Researcher: The target is a bacterial DUF2007 domain-containing protein, with this sequence: MIQIYSTRLMVEADVIKSILEDNGIRCVLWDSRIGTVYPVIQIRVMVEDEDFEKAEKIIEDYQRENKKNEDGEQINN

The starting design is an antibody Fv: VH: EVQLLESGGGLVQPGGSLRLSCAASGFISSFRLPNWVRQAPGKGLEWVSSIIGPGGYTYYADSVKGRFTISRDNSKNTLYLQMNSLRAEDTAVYYCAGYNLSLYSAVWGQGTTVTVSS VL: DIQMTQSPSSLSASVGDRVTITCRSSQRILENVNWYQQKPGKAPKLLIFVADVLQSGVPSRFRGSGSETDFTLTISGLQPEDSATYYCQQLYSTPYTFGGGTKVEIK

Predicted starting complex, target first:
């Protein structure tokens, strides 16, 4: 399995998981607290290696939509 | 820079219905977490409902389950709260809020007042 | 349901004081707590996202910390404009419950 996304928020991890599963991509959430020395807690979204390319495109689309929201006035396209 | 504006509040009898609207002046993406939060007079904040994920899974506080329905209309950039079987304890200011979960930010509307009284 | 126990319910402090507000969750929620400021007649304002991420435009005297079950909002060098009610909210699982609030007054 390979990491496709990470977040500090359980609700965001669940959103990403639901998007990937709606596209037929199996994913699992890993709590990164195990094996980390530092205090920052990350929830890692993991997919099967064969799904990586498809999942990467979906994550890129997700991140693109978030950038539009950051720049709420920049465009409406 | 998104601005949210609630409307649809008012005075309604117990057992009545009301539909609240929350219009966004900017883009609302399917990845933003839309919420309704209410505050009874002189009381604290109470989460009411959310839509989670692009599939639009809806979640409700136990106090409103079966009576309230959250929805959104992407063509109108608007979030709704359909409130049925209203009770006196539903009297509150209702806020809509949108959270950006990847940027760790949030926008809140100014609130709309719902009064349920006989 | 996850309960958020906020303390104190109210406090009174002087300008320049260090103020500490705590929230405790009834179960482990990692860092999934937000903090809000609310002034009378106004909508809540987000101060802190995910335990410790300060919002743009929020003064650096505000600091969030904590994880698991114990969370703290600290105001270092209290100012007159910080007179407000403060709320925590967990974003770990629905229902996304709020704490009971802490009213901060200036002496």
């Amino acid at each position: 399995m390979i990491q496709i996304y990470s977040t500090r928020l359980m609700v965001e991890a669940d959103v990403i998981k639901s998007i990937l599963e709606d596209n037929g991509i199996r994913c699992v959430l890993w709590d990164s607290r195990i094996g980390t020395v530092y205090p920052v807690i990350q929830i890692r979204v993991m997919v099967e290696d064969e799904d990586f390319e498809k999942a990467e495109k979906i994550i890129e689309d997700y991140q693109r939509e978030n950038k539009k929201n950051e720049d709420g006035e920049q465009i409406n396209n | 820079e998104v601005q949210l504006l609630e409307s649809g509040g008012g005075l309604v009898q117990p057992g009545g219905s009301l539909r609240l609207s929350c219009a966004a002046s900017g883009f609302i993406s399917s990845f933003r977490l839309p919420n309704w939060v209410r505050q009874a007079p002189g009381k604290g904040l109470e989460w009411v409902s959310s839509i989670i994920g692009p599939g639009g899974y809806t979640y409700y506080a136990d106090s409103v389950k079966g009576r309230f329905t959250i929805s959104r209309d992407n063509s109108k950039n608007t979030l709704y709260l359909q409130m049925n079987s209203l009770r006196a304890e539903d009297t509150a200011v209702y806020y809509c809020a949108g959270y950006n979960l990847s940027l760790y930010s949030a926008v809140w509307g100014q609130g709309t007042t719902v009064t349920v009284s006989s | 349901d996850i309960q958020m126990t906020q303390s104190p319910s109210s406090l009174s402090a002087s300008v320049g004081d260090r103020v500490t507000i705590t929230c405790r969750s009834s179960q482990r929620i990692l860092e999934n707590v937000n903090w809000y400021q609310q002034k009378p007649g106004k909508a809540p304002k987000l101060l802190i996202f995910v335990a410790d991420v300060l919002q743009s435009g929020v003064p650096s005297r505000f600091r969030g910390s904590g994880s698991e079950t114990d969370f703290t909002l600290t105001i270092s060098g209290l100012q007159p404009e910080d007179s407000a009610t403060y709320y925590c909210q967990q974003l770990y699982s629905t229902p996304y419950t709020f704490g009971g609030g802490t009213k901060v007054e200036i002496k």

Modeller: Every structure and binding effect we discuss is inferred by computation, and none is measured.

Researcher: With each chain numbered sequentially, the first round is heavy Leu101Arg, in CDR-H3. How does it fare?

Modeller: It is predicted to be severely damaging. Heavy Leu101 nestles against target Leu9, Val11 and Glu12, whereas the arginine variant has no reliable placement on the target. Although Glu12 offers an opposite charge, a long, charged side chain probably fits poorly beside the nonpolar residues.

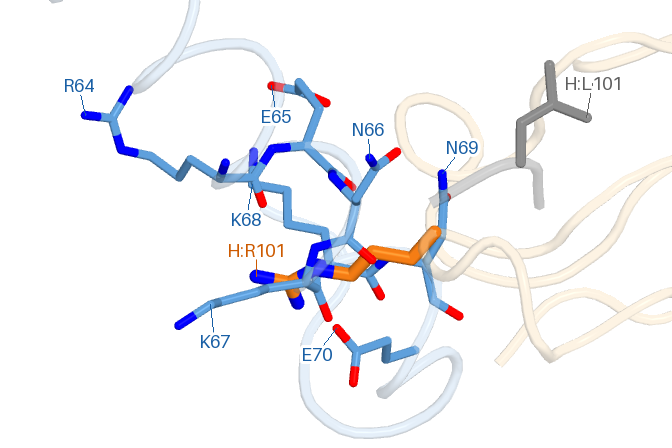
Heavy Leu101Arg is overlaid on the earlier pose, with the old side chain gray, the new one orange and target residues Arg64 through Glu70 blue. Here and below, any dashes link polar atoms that lie close in one sampled model; the description keeps to bonds found in a majority of the models.

Researcher: What about the opposite charge, heavy Leu101Glu?

Modeller: That too is predicted to be severely damaging, and no dependable complex emerges. Glutamate would put a charge beside target Leu9 and Val11 and might repel Glu12. With both charges disfavored, I infer that the site prefers a nonpolar side chain.

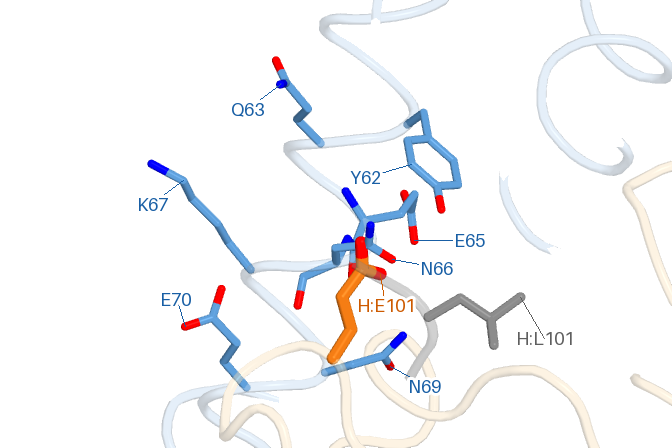
Heavy Leu101Glu is overlaid on the earlier pose, with target residues including Tyr62, Asn66 and Glu70.

Researcher: And light Asn32Asp, in CDR-L1?

Modeller: The prediction is strongly damaging. The asparagine lies against target Leu9 and hydrogen-bonds to the backbone of Met10, while the variant cannot be placed with confidence. Aspartate has nearly the same shape, but its side chain is charged and cannot donate a hydrogen bond, which may explain the loss.

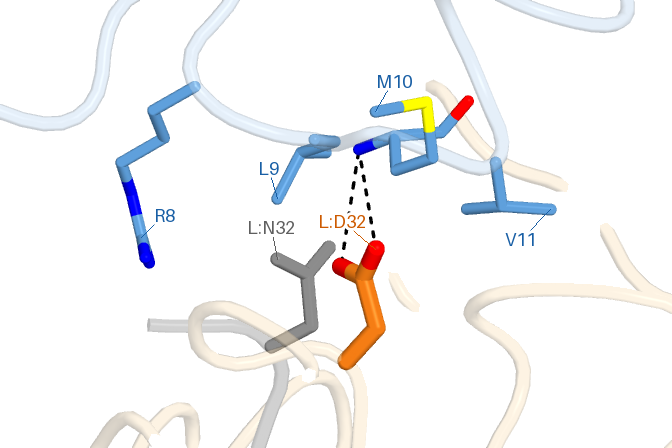
Light Asn32Asp is shown with target Arg8, Leu9, Met10 and Val11.

Researcher: What does light Tyr96Phe do in CDR-L3?

Modeller: It is predicted to be advantageous, and this variant becomes the incumbent. Either ring only grazes target Val11, and elsewhere heavy Ser102 gains packing against target Asn66. Dropping the hydroxyl may suit the nonpolar surroundings, though such faint contact does not establish a cause.

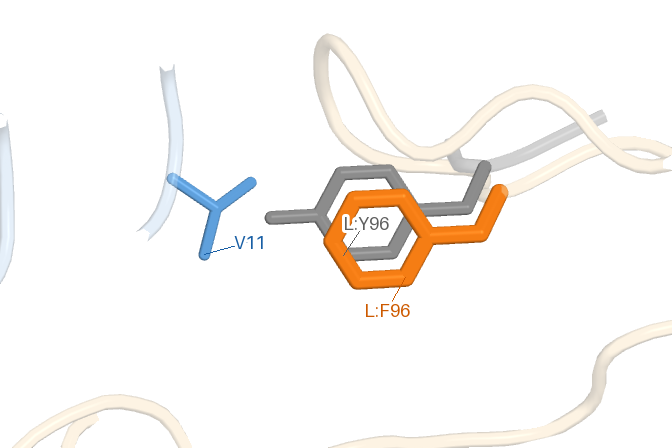
Light Tyr96Phe appears beside target Val11.

Researcher: With light Phe96 carried forward, how does heavy Asn100Lys in CDR-H3 compare?

Modeller: It is predicted to be damaging. The asparagine rests against target Asn66 and hydrogen-bonds to its backbone, whereas lysine merely brushes Asn69 and Glu70. The binder shifts, bringing heavy Ser30 against target Asn69 and heavy Arg32 against Tyr62, while heavy Phe31 leaves target Ile19, Tyr62 and Glu65. Lysine seems unable to replace the short amide's bond.

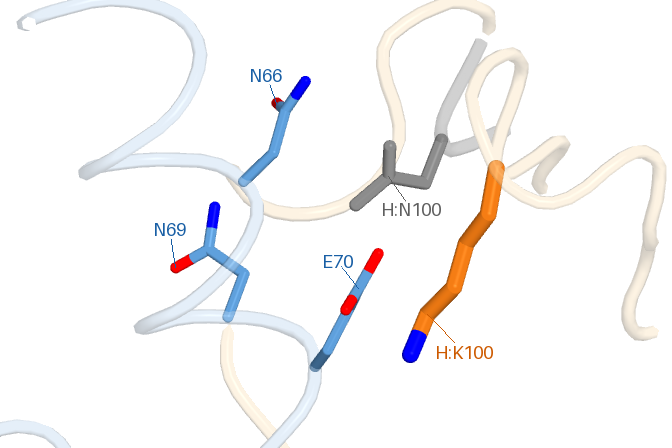
Heavy Asn100Lys is shown with target Asn66, Asn69 and Glu70.

Researcher: What happens with light Leu30Gly, in CDR-L1?

Modeller: This edit is predicted to be highly damaging. Leucine covers Ile41 and Ile43 in a target strand, and glycine keeps only a trace of contact with Ile41. The binder repositions, with heavy Arg32 and Leu33 gaining contacts as heavy Phe31 loses its own. Uncovering the hydrophobic isoleucines is the likely cost.

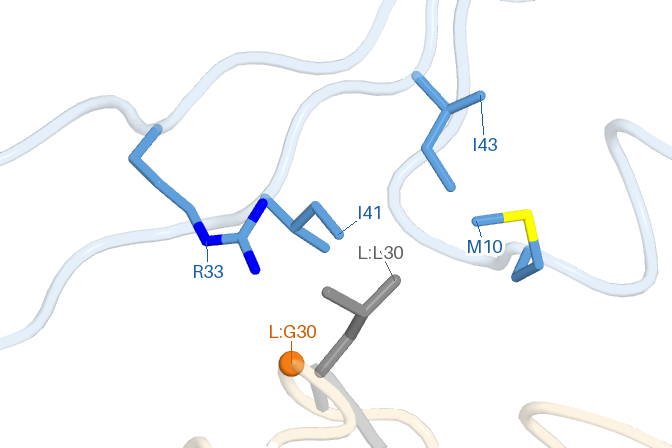
Light Leu30Gly is shown with target Met10, Arg33, Ile41 and Ile43.

Researcher: Back in CDR-H3, how does heavy Asn100Leu do?

Modeller: It comes out as damaging in the prediction. Leucine gives up the contacts with target Asn66 and only skims Glu70. The pose moves, and target Tyr62 trades heavy Phe31 and Ser102 for heavy Arg32. Since leucine is close to asparagine in size, the amide's hydrogen bonding appears to matter here.

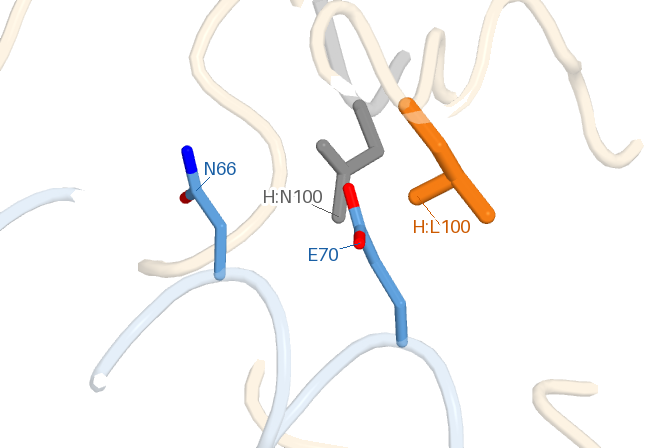
Heavy Asn100Leu appears with target Asn66 and Glu70.

Researcher: And heavy Tyr104Gln, in the same loop?

Modeller: It is predicted to be severely damaging. Tyrosine lies across target Arg8 and Leu9 and hydrogen-bonds to the Arg8 backbone, but the glutamine variant finds no convincing binding arrangement. Glutamine can also form hydrogen bonds, so the ring's reach and broad surface are probably what it lacks.

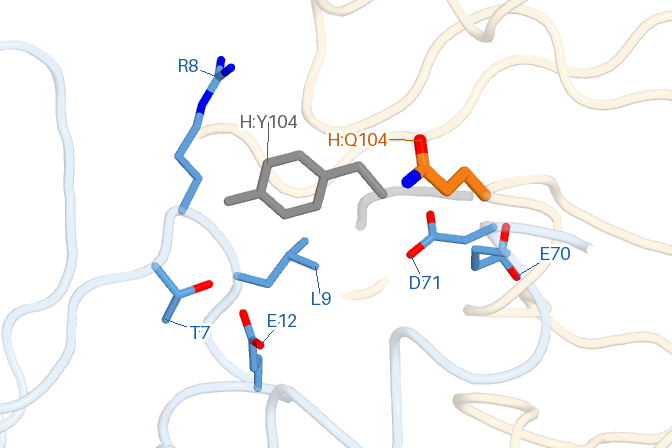
Heavy Tyr104Gln is overlaid on the earlier pose, with target residues including Arg8, Leu9 and Glu12.

Researcher: What comes of heavy Pro54Tyr, in CDR-H2?

Modeller: A strongly damaging effect is predicted. Proline sits against Ile19 on a target helix, and with tyrosine the binder's position becomes uncertain. The larger ring may crowd that helix, or the loop may depend on proline's rigidity.

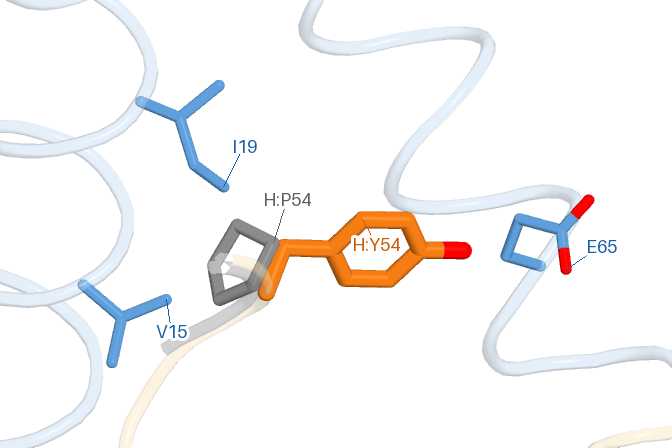
Heavy Pro54Tyr is overlaid on the earlier pose, with target Val15, Ile19 and Glu65.

Researcher: How does heavy Leu101Gly turn out?

Modeller: It is predicted to be severely damaging, leaving no trustworthy pose. Glycine removes the side chain that meets target Leu9, Val11 and Glu12 without adding a charge. That suggests leucine's packing is valuable in itself, though added loop flexibility could also contribute.

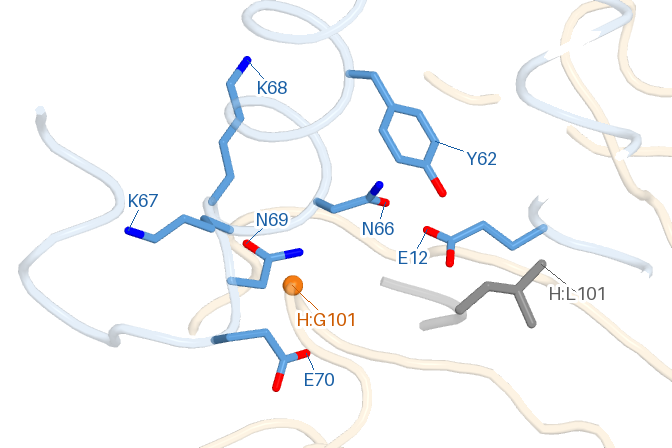
Heavy Leu101Gly is overlaid on the earlier pose, with target residues including Glu12, Tyr62 and Asn66.

Researcher: What about heavy Leu103Pro, also in CDR-H3?

Modeller: That is predicted to be damaging. Leucine leans on target Glu70, which proline hardly reaches. In the shifted pose, light Glu31 meets target Ile41 and heavy Phe31 loses its packing. Proline is shorter and restricts the backbone, and either property could be responsible.

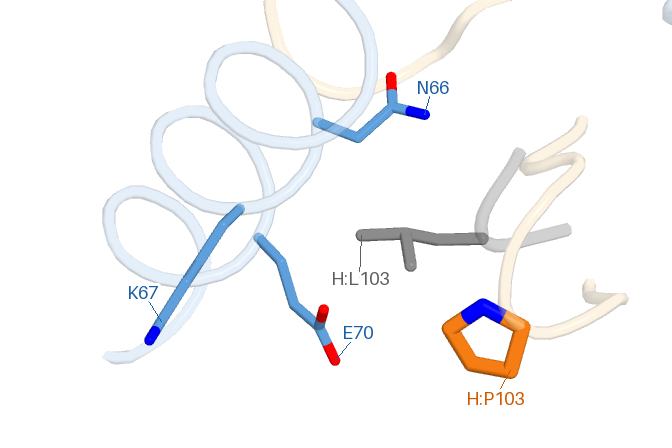
Heavy Leu103Pro is shown with target Asn66, Lys67 and Glu70.

Researcher: In CDR-H1, what is the effect of heavy Phe27His?

Modeller: The edit is predicted to be damaging. In the incumbent, phenylalanine contacts target Lys68 and Asn69, with a backbone hydrogen bond to Asn69. Histidine retains only Lys68, while heavy Ser30 and Arg32 gain contacts and heavy Phe31 disengages. A smaller, more polar ring may cover this stretch of helix less well.

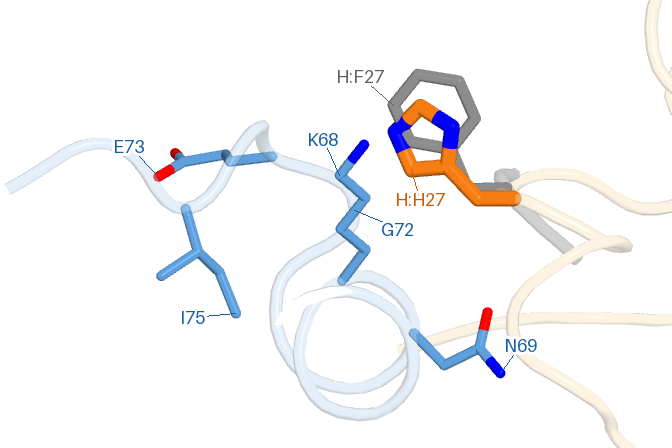
Heavy Phe27His appears with target residues including Lys68, Asn69 and Ile75.

Researcher: And light Asp52Ser, in CDR-L2?

Modeller: A damaging result is predicted. The salt bridge to target Arg8 becomes a hydrogen bond from a neutral side chain. Heavy Arg32 and Leu33 pick up packing, and heavy Phe31 again loses it. I infer that Arg8 is better served by a negative partner than by one that is merely polar.

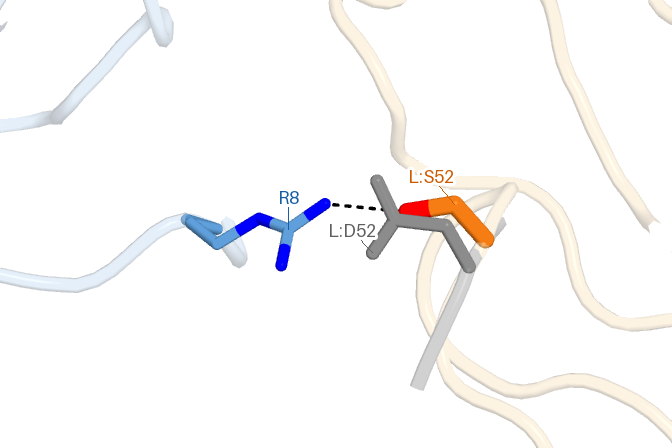
Light Asp52Ser is shown beside target Arg8.

Researcher: How does light Asp52Arg compare with the incumbent?

Modeller: It is predicted to be severely damaging, with no reliable bound arrangement. A positive charge replaces the salt-bridge partner of target Arg8 and presumably repels it. The order at this position fits electrostatics, with negative ahead of neutral and neutral ahead of positive.

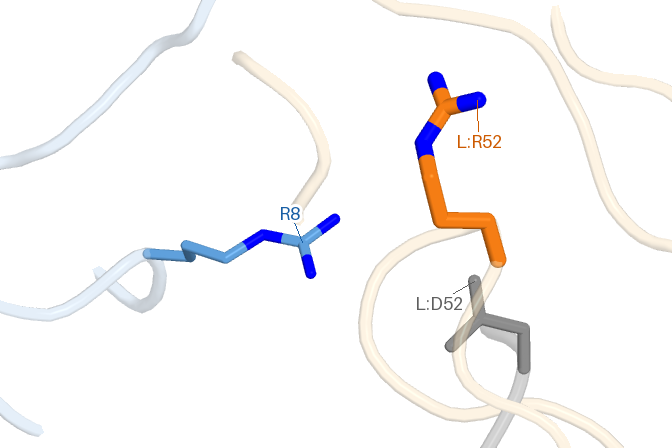
Light Asp52Arg is shown beside target Arg8.

Researcher: What does heavy Phe31Tyr do in CDR-H1?

Modeller: This round's edit is predicted to be highly damaging. Phenylalanine fits against target Ile19, Tyr62 and Glu65, whereas the tyrosine variant has no well-defined pose. The only addition is a hydroxyl, which might clash or be buried without a partner, but the contacts cannot settle that.

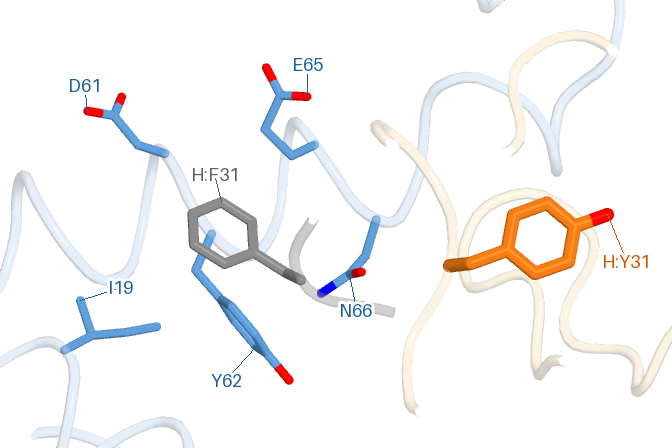
Heavy Phe31Tyr is overlaid on the earlier pose, with target residues including Ile19, Tyr62 and Glu65.

Researcher: And heavy Pro34Met, in the same loop?

Modeller: It is predicted to be advantageous, and it joins light Phe96 in the incumbent. Neither proline nor methionine keeps a steady contact with the target, but the pose changes. Heavy Ser29 gains a hydrogen bond to target Glu65, heavy Ser30 packs against Asn66, and heavy Arg32 bonds to the Tyr62 backbone. Replacing proline may let the loop settle differently along the helix.

Heavy Phe31 loses its packing here too, so that loss alone is a poor explanation for the earlier damaging rounds.

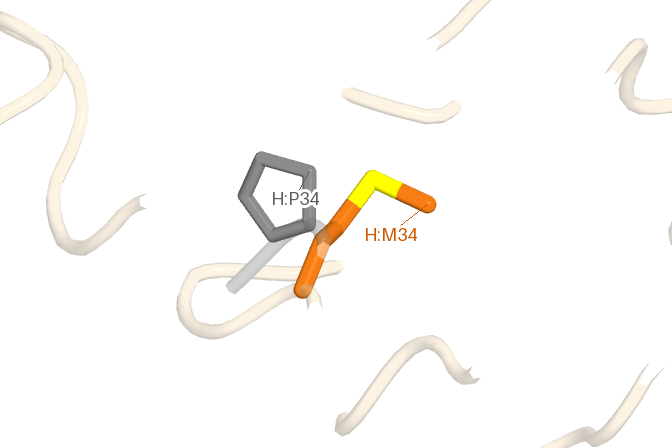
Heavy Pro34Met is shown with no target residue near enough to be drawn.

Researcher: On that incumbent, how does heavy Arg32Thr in CDR-H1 fare?

Modeller: It is predicted to be tolerated, with essentially no change, so the incumbent keeps arginine. Arginine lies against target Tyr62 and Glu65 and hydrogen-bonds to Asn66 and the Tyr62 backbone. Threonine instead meets target Val15, and heavy Asn77 loses touch with target Ile75. The new nonpolar contact may compensate, or arginine's bonds may add little over bonding with water.

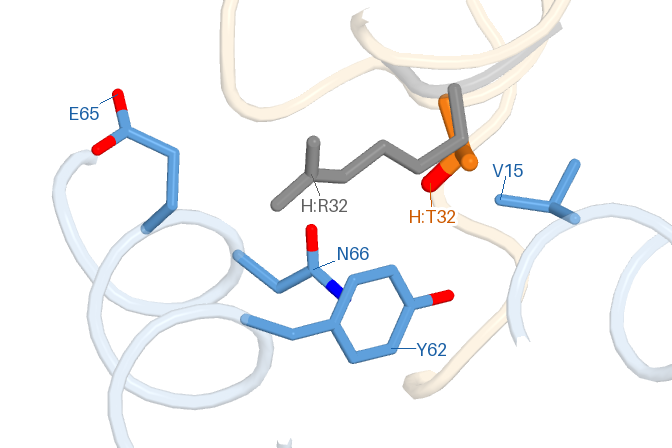
Heavy Arg32Thr appears with target Val15, Tyr62, Glu65 and Asn66.

Researcher: What about heavy Leu101Ile, in CDR-H3?

Modeller: That edit is predicted to be damaging. Isoleucine keeps target Leu9, Val11 and Glu12 and adds Val15. However, heavy Ser102 loses its backbone hydrogen bond to target Glu12, and heavy Asn77 parts from Ile75. Branching closer to the backbone may distort the loop, so shape seems to matter as well as hydrophobicity.

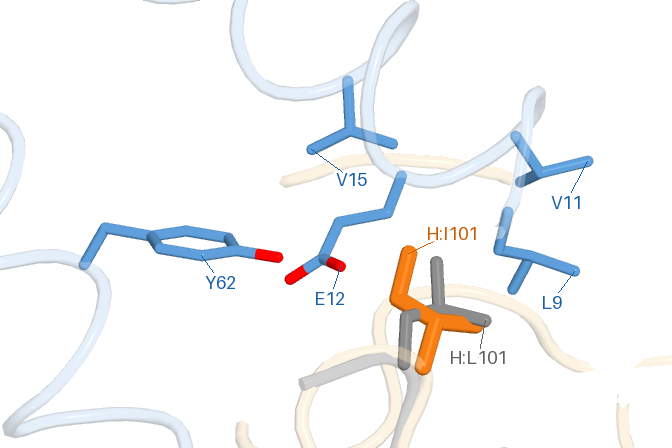
Heavy Leu101Ile is shown with target Leu9, Val11, Glu12, Val15 and Tyr62.

Researcher: Which design is best overall?

Modeller: The one carrying light Tyr96Phe + heavy Pro34Met. Together they are predicted to be strongly advantageous over the start, and the interface is modelled with confidence. Its sequence is: VH: EVQLLESGGGLVQPGGSLRLSCAASGFISSFRLMNWVRQAPGKGLEWVSSIIGPGGYTYYADSVKGRFTISRDNSKNTLYLQMNSLRAEDTAVYYCAGYNLSLYSAVWGQGTTVTVSS VL: DIQMTQSPSSLSASVGDRVTITCRSSQRILENVNWYQQKPGKAPKLLIFVADVLQSGVPSRFRGSGSETDFTLTISGLQPEDSATYYCQQLYSTPFTFGGGTKVEIK

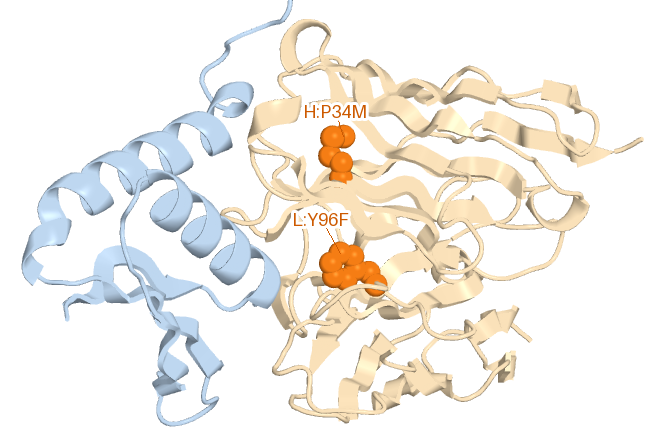
The whole final complex shows the target in pale blue and the binder in pale orange, with the side chains of light Phe96 and heavy Met34 as orange spheres.

Researcher: What does this target want from a binder?

Modeller: The predictions favor a close fit around target Arg8 through Glu12. That means leucine at heavy 101, tyrosine at heavy 104, a hydrogen-bond-donating amide at light 32, and a negative charge at light 52 facing Arg8. They also favor hydrophobic cover from light Leu30 over target Ile41 and Ile43, and compact heavy Pro54 against Ile19.

Along the target helix from Tyr62 to Glu70, they prefer a nonpolar ring at heavy 27, a short amide at heavy 100 and leucine at heavy 103, while heavy 32 accepts arginine or threonine. The predicted gains come from light Phe96 and heavy Met34, which have little or no direct contact, so positions that support the interface deserve attention.

The predictions argue against charge, glycine or isoleucine at heavy 101, an acid at light 32, glycine at light 30, glutamine at heavy 104, tyrosine at heavy 31 or 54, and removing or reversing the charge at light 52.